Side-chain substitutions in a minibinder against an acyl-CoA thioesterase

The target is an acyl-CoA thioesterase from unclassified Candidatus Frackibacter.

Target sequence: MINKELEEFILEDNMNTPYYDLLNIETVDLEEGLAKAKFVVKSELTNPYKSLHGGAIASLADMVMGVAIRTTNRKAVTVNFNIDYLAAGELLDTIIAEGEVIKNGKNLIFTEAQLYKERTKKIIARAKGTFMAQGPLLTD

Starting binder sequence: QPMSEYEMLLEIARLLIEAKKGNPSVLPRIRALLDAASPELRERMLDALRDNPADGFEEIIAAFEDQ

Predicted starting complex, target first:
């Protein structure tokens, strides 16, 4: 269960982040240590083969892992990011990403993300991230 | 000249995102694309609308489903 004030802050902050707007990322759900977001594969997110660009997939994965950390009232910066691309996404697909804090350590925070097509539940990528803690997100 | 299926996919993705931002002026164009699409492409478009709700989408979806 996430604190209401923290949830509202994260939702508003996500809506006002230009990069997330650029990628049409929508935050779907927030729980303590968990984040769910999505985007629709539009033209700007495609690679030269007209499939979903790996960079866009990585961006959504990084977003949900970072936001999952923020739901624990922490801010952090990425130290390491690894992603395995398992299947292609296609134009007009809706891609769901789910991020989870696996270990919320004092200095290092370990996360995972899974990305899949909403309609079919086909997994398109899995990611792992290590973040360095930078203090609390909200101080009051 | 009729739009290719690829061009229709590009257009519907753009319009869907615009509609989610609260722009109802795109709804007639969305309906026109659904009307012009093949049955298979239309179902993909309808699925995208179902997955990405916005004001006016329910009426559009209902118009293409048997009641």
């Amino acid at each position: 269960m996430i604190n209401k004030e923290l949830e509202e802050f994260i939702l508003e902050d996500n809506m006002n982040t230009p990069y997330y707007d650029l990628l049409n990322i929508e935050t779907v759900d927030l729980e303590e240590g968990l984040a769910k977001a999505k985007f629709v594969v539009k033209s700007e997110l495609t690679n030269p083969y007209k499939s979903l660009h790996g960079g866009a997939i990585a961006s959504l994965a990084d977003m949900v892992m970072g936001v999952a950390i923020r739901t624990t009232n922490r801010k952090a910066v990425t130290v390491n990011f690894n992603i395995d691309y398992l299947a292609a996404g296609e134009l007009l697909d809706t891609i769901i990403a789910e991020g989870e804090v696996i270990k919320n350590g004092k200095n290092l925070i370990f996360t995972e993300a899974q990305l899949y097509k909403e309609r079919t539940k086909k997994i398109i990528a899995r990611a792992k991230g290590t973040f360095m803690a930078q203090g609390p997100l909200l101080t009051d | 000249q009729p739009m290719s299926e690829y061009e229709m996919l590009l257009e519907i993705a753009r319009l869907l995102i615009e509609a989610k931002k609260g722009n109802p002026s795109v709804l007639p164009r969305i309906r026109a694309l659904l009307d012009a699409a093949s049955p298979e492409l239309r179902e993909r478009m309808l699925d995208a609308l179902r997955d990405n709700p916005a004001d006016g989408f329910e009426e559009i979806i209902a118009a293409f489903e048997d009641q």

All structures and binding outcomes described here are computed predictions, and none has been measured.

1. What does Ala48Thr do in the binder's third helix? Prediction: It is harmless, ranking about level with the starting design, which remains the current lead. Threonine adds a branch and a hydroxyl group, but neither version can be placed reliably on the target, so there are no trustworthy contacts to compare.

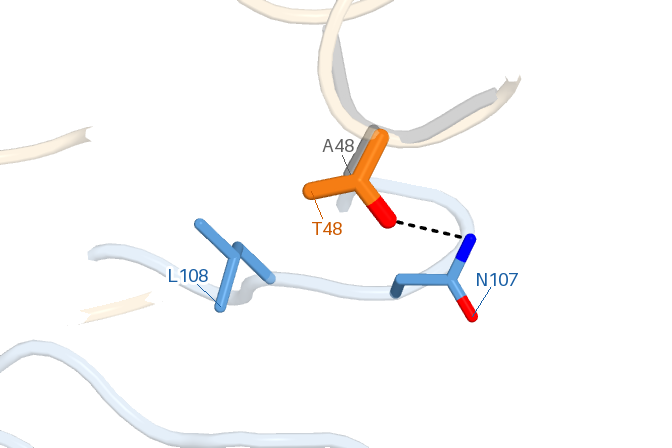
Ala48Thr is shown with the old binder laid onto the new pose, the old side chain in gray, the new one in orange, and target Asn107 and Leu108 in blue. Here and below, any dashes link polar atoms that lie close in one sampled model; the text follows the consensus of the predictions, so the two can differ.

2. How does the binder fare with Ile12Val+Asp51Trp? Prediction: This candidate is inferior by the score. It shortens a hydrophobic side chain in helix 1 and replaces a small acid in helix 3 with a bulky aromatic. Its placement stays uncertain, so contacts cannot explain the decline.

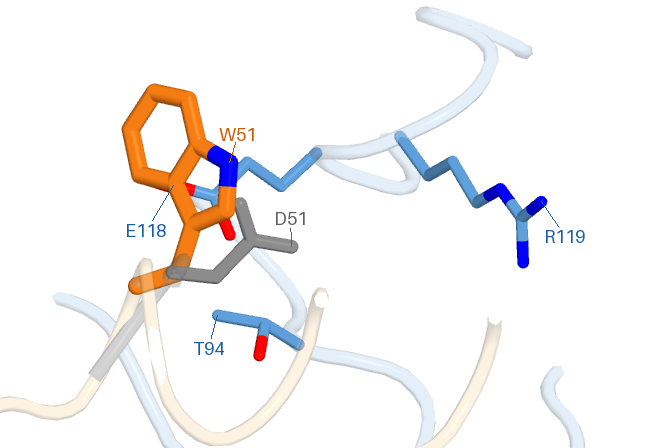
Asp51Trp is shown with target Thr94, Glu118 and Arg119.

3. What follows from Leu9Phe+Arg44Trp? Prediction: The pair is harmful. Binder helices 1 and 3 each gain an aromatic side chain, and helix 3 loses a positive charge. Large rings can supply packing surface, but here no dependable binding arrangement emerges.

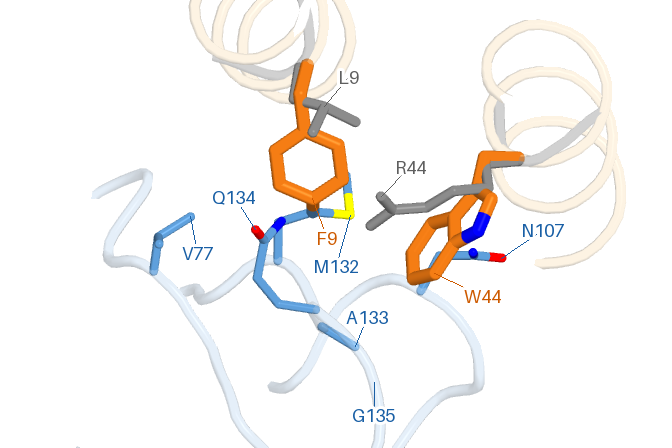
Leu9Phe+Arg44Trp is shown with target residues including Val77, Asn107, Met132 and Gln134, the old binder overlaid on the new pose.

4. Where does Tyr6Glu+Ala13Leu+Asp47Ser rank? Prediction: By the score, it is inferior to the current lead. Binder helix 1 trades a ring for an acid and a methyl group for a larger hydrophobe, while helix 3 loses a negative charge. With the complex still ill defined, the cause is unclear.

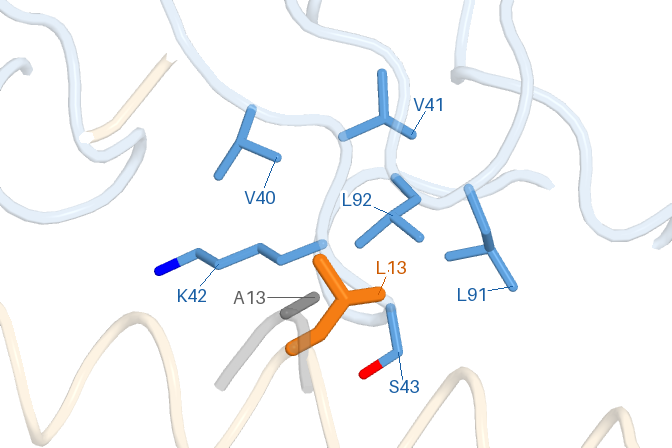
Ala13Leu is shown with target Val40, Val41, Lys42, Ser43, Leu91 and Leu92.

5. What is the effect of Met45Leu+Ala48Gly in binder helix 3? Prediction: These substitutions are harmful together. Glycine tends to destabilize helices, which may contribute, but it is not tested alone and there is no reliable interface to inspect.

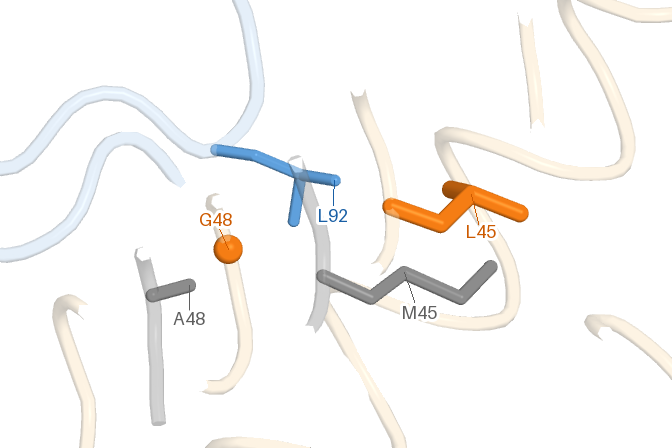
Met45Leu+Ala48Gly is shown with target Leu92.

6. How does Ala13Ser+Leu16Glu+Lys20Tyr compare with the current lead? Prediction: It is inferior by the score. Along binder helix 1, two nonpolar side chains become polar or charged, and a lysine becomes aromatic. The binder's position remains doubtful, leaving the result unexplained.

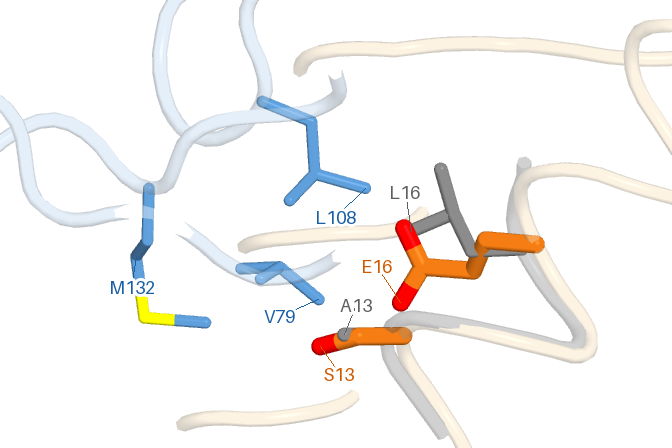
Ala13Ser+Leu16Glu is shown with target Val79, Leu108 and Met132, the old binder overlaid on the new pose.

7. What happens with Ala13Phe+Ile17Tyr+Arg44Val? Prediction: The combination is harmful, and the starting design stays the current lead. Binder helix 1 gains rings on neighboring turns, and helix 3 exchanges a long, charged side chain for a short, branched one. The added hydrophobic surface yields no convincing fit to the target.

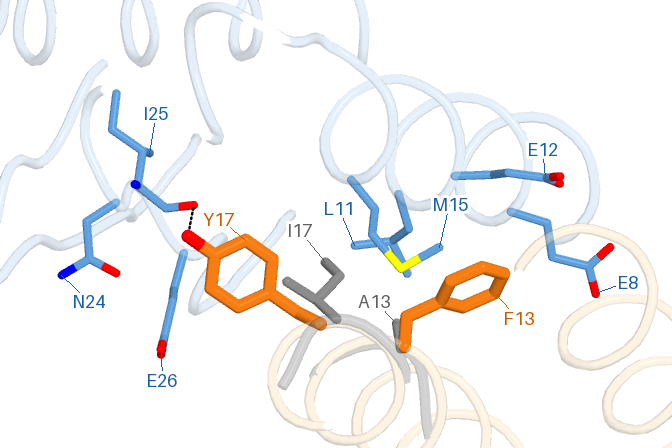
Ala13Phe+Ile17Tyr is shown with target residues including Leu11, Met15, Asn24 and Glu26, the old binder overlaid on the new pose.

8. What does Leu10Ser+Arg14Glu do in binder helix 1? Prediction: This candidate is far superior by the score and becomes the current lead. The binder now has a credible placement, in which its Ser10 hydrogen-bonds to target Ser43. A small hydroxyl side chain plausibly suits this polar loop better than leucine does. Binder Glu14, however, sits near target Glu44, a pairing of like charges that does not explain the gain. Because the substitutions arrive together, neither can take sole credit.

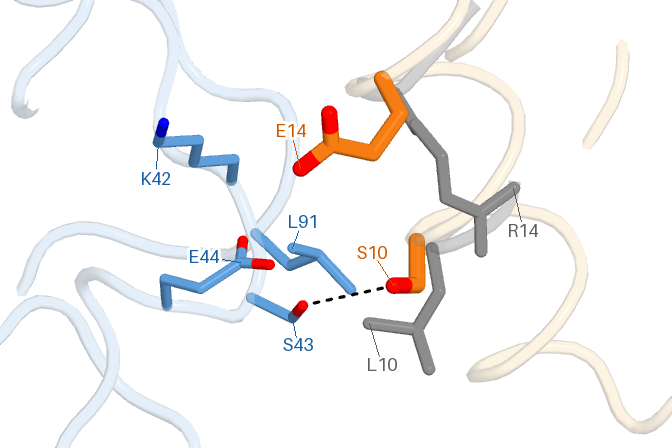
Leu10Ser+Arg14Glu is shown with target Lys42, Ser43, Glu44 and Leu91.

9. How does the binder fare with Leu9Lys+Ile12Met+Leu49Met? Prediction: The set is helpful, and all three are carried forward. In binder helix 1, Lys9 lies against target Leu91 and Leu92 as the leucine did, and Met12 keeps the isoleucine's contact with target Leu92. Lysine's long hydrocarbon stem can cover a hydrophobic patch while its charge stays in water. Binder position 49, in helix 3, has no lasting target contact before or after. Elsewhere, binder Arg44 gains a salt bridge to target Asp93, so the benefit may be partly indirect.

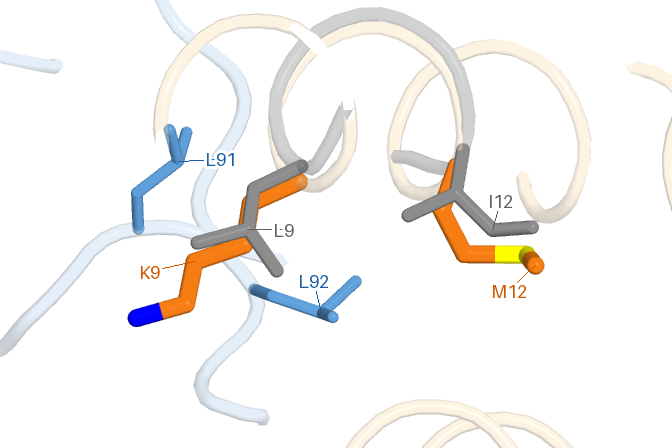
Leu9Lys+Ile12Met is shown with target Leu91 and Leu92.

10. What follows from Asp51Glu in binder helix 3? Prediction: Superior by the score, this candidate becomes the current lead. Both acids hydrogen-bond through their backbone to target Lys38 and rest against target Glu118 despite the like charge. Glutamate gives up aspartate's salt bridge to target Arg119, but packs against that residue and hydrogen-bonds to its backbone. It also adds packing and a hydrogen bond with target Thr94. Nearby, binder Arg44 now leans on the similarly charged target Arg119, and binder Asp47 loses its backbone hydrogen bond to that arginine. The extra methylene probably allows a closer fit that outweighs these costs.

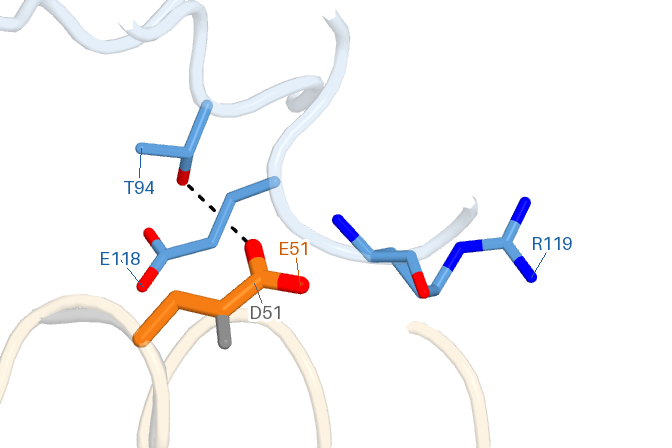
Asp51Glu is shown with target Thr94, Glu118 and Arg119.

11. What is the effect of Ala62Arg in binder helix 4? Prediction: It is harmless but brings no gain, and is not kept. Neither side chain makes sustained contact with the target, which probably explains why the added size and charge matter little.

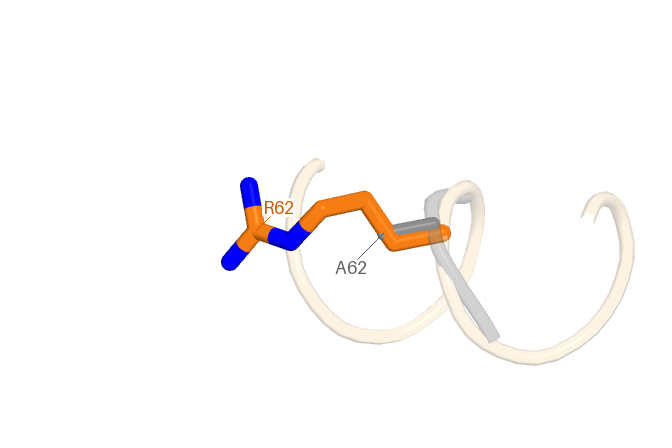
Ala62Arg is shown with no target residue close enough to draw.

12. Where does Ala63Glu rank? Prediction: It is about level with the current lead, which stays unchanged. This neighboring position in binder helix 4 also has no regular partner on the target, as either alanine or glutamate.

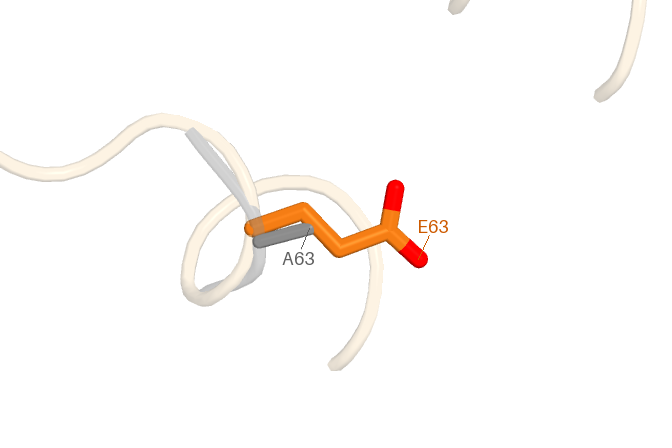
Ala63Glu is shown without target residues, none being near enough to include.

13. What happens with Lys20Asn+Arg44Pro+Glu51Lys? Prediction: The combination is very harmful and is dropped. In binder helix 1, Asn20 loses the lysine's salt bridge to target Glu26. In helix 3, Pro44 only grazes target Leu92, whereas arginine had a hydrogen bond to the target's Leu91 backbone, a salt bridge to its Asp93 and packing against its Arg119. Proline may also distort the helix. Binder Lys51 retains the backbone bond to target Lys38 and packing on target Glu118, but loses the contacts with the target's Thr94 and Arg119. These losses probably add up, though their shares cannot be separated.

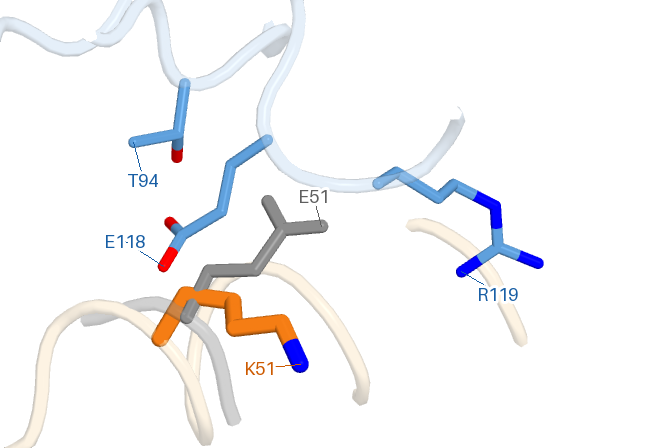
Glu51Lys is shown with target Thr94, Glu118 and Arg119.

14. How does Glu14Ala+Glu51Ala compare with the current lead? Prediction: The pair is harmless, with no advantage, and is not adopted. Binder Ala14 has no persistent target contact, removing the close approach of like charges at target Glu44. Binder Ala51 keeps the backbone bond to target Lys38 and still touches target Thr94 and Glu118. It loses glutamate's side-chain hydrogen bonds and packing on target Arg119, but also sheds the charge conflict with target Glu118. Reduced repulsion may offset the lost contacts, so the tie does not show that each substitution is neutral alone.

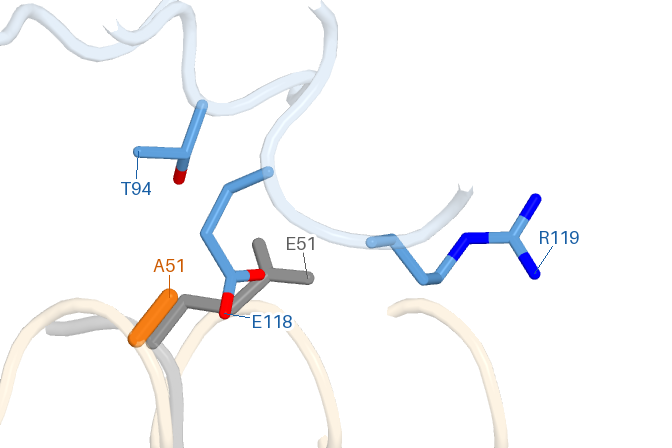
Glu51Ala is shown with target Thr94, Glu118 and Arg119.

15. What does Lys20Arg do in binder helix 1? Prediction: The two versions are about equal by the score, and lysine stays. Arginine preserves the salt bridge to target Glu26 while bringing its charge close to target Lys38. Either basic side chain appears able to serve here.

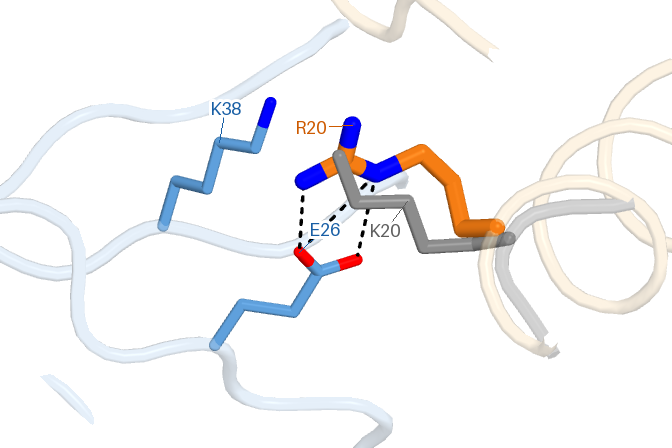
Lys20Arg is shown with target Glu26 and Lys38.

16. What follows from Lys20His+Arg44His+Ala48Met? Prediction: The set is harmless but does not displace the current lead. Binder His20 makes a hydrogen bond to target Glu26 in place of the salt bridge. Binder His44 gives up arginine's bonds to target Leu91 and Asp93 and its charge conflict with target Arg119. It instead hydrogen-bonds to the target's Leu92 backbone and rests against both that leucine and Arg119. Binder Met48 extends alanine's contact with target Leu92 to target Val40 and Asp93. Binder Ile17 also gains packing on target Val40, while binder Glu51 stops packing on target Thr94. Broader packing may compensate for the missing salt bridges.

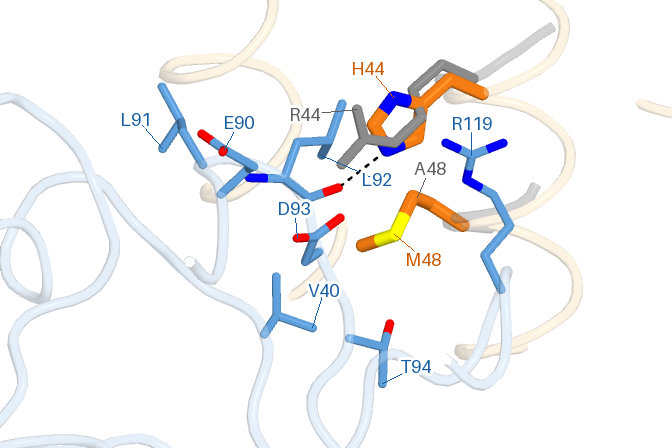
Arg44His+Ala48Met is shown with target residues including Val40, Leu91, Leu92, Asp93 and Arg119.

The best design overall is candidate 10, which carries Leu9Lys+Leu10Ser+Ile12Met+Arg14Glu+Leu49Met+Asp51Glu. It is far superior to the start by the score, and its interface is predicted with confidence.

Final binder sequence: QPMSEYEMKSEMAELLIEAKKGNPSVLPRIRALLDAASPELRERMLDAMRENPADGFEEIIAAFEDQ

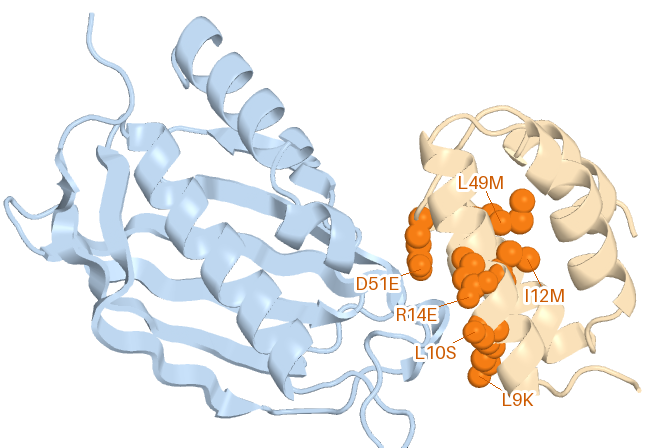
The whole final complex is shown with the target in pale blue, the binder in pale orange and the side chains that differ from the start as orange spheres.

The predictions favor a binder that engages this target through helices 1 and 3. Binder Tyr6, Lys9, Met12 and Ala48 cover the target's Leu91 and Leu92 patch, which appears to need hydrocarbon surface, even from a lysine stem. Binder Ala13 and Ile17 rest against target Lys42. Facing target Ser43, a small hydrogen-bonding residue at binder position 10 looks suitable. Serine arrives together with Glu14, but that acid can give way to alanine, at least alongside Glu51Ala.

At binder position 20, the predictions favor a partner for target Glu26: lysine, arginine or, in combination, histidine. Position 44 suits a side chain that can hydrogen-bond to the target backbone at Leu91 or Leu92, with arginine also reaching target Asp93. At position 51, glutamate over aspartate is the only gain traced to a single substitution, although alanine is tolerated together with Glu14Ala.

The predictions argue against stripping the polar contacts at binder positions 20, 44 and 51 while placing proline in helix 3. Candidates that add phenylalanine, tyrosine or tryptophan, or replace binder Ala13, all rank lower, though that evidence comes only from combined substitutions in uncertain complexes. Adding charge at binder positions 62 or 63 offers no predicted benefit.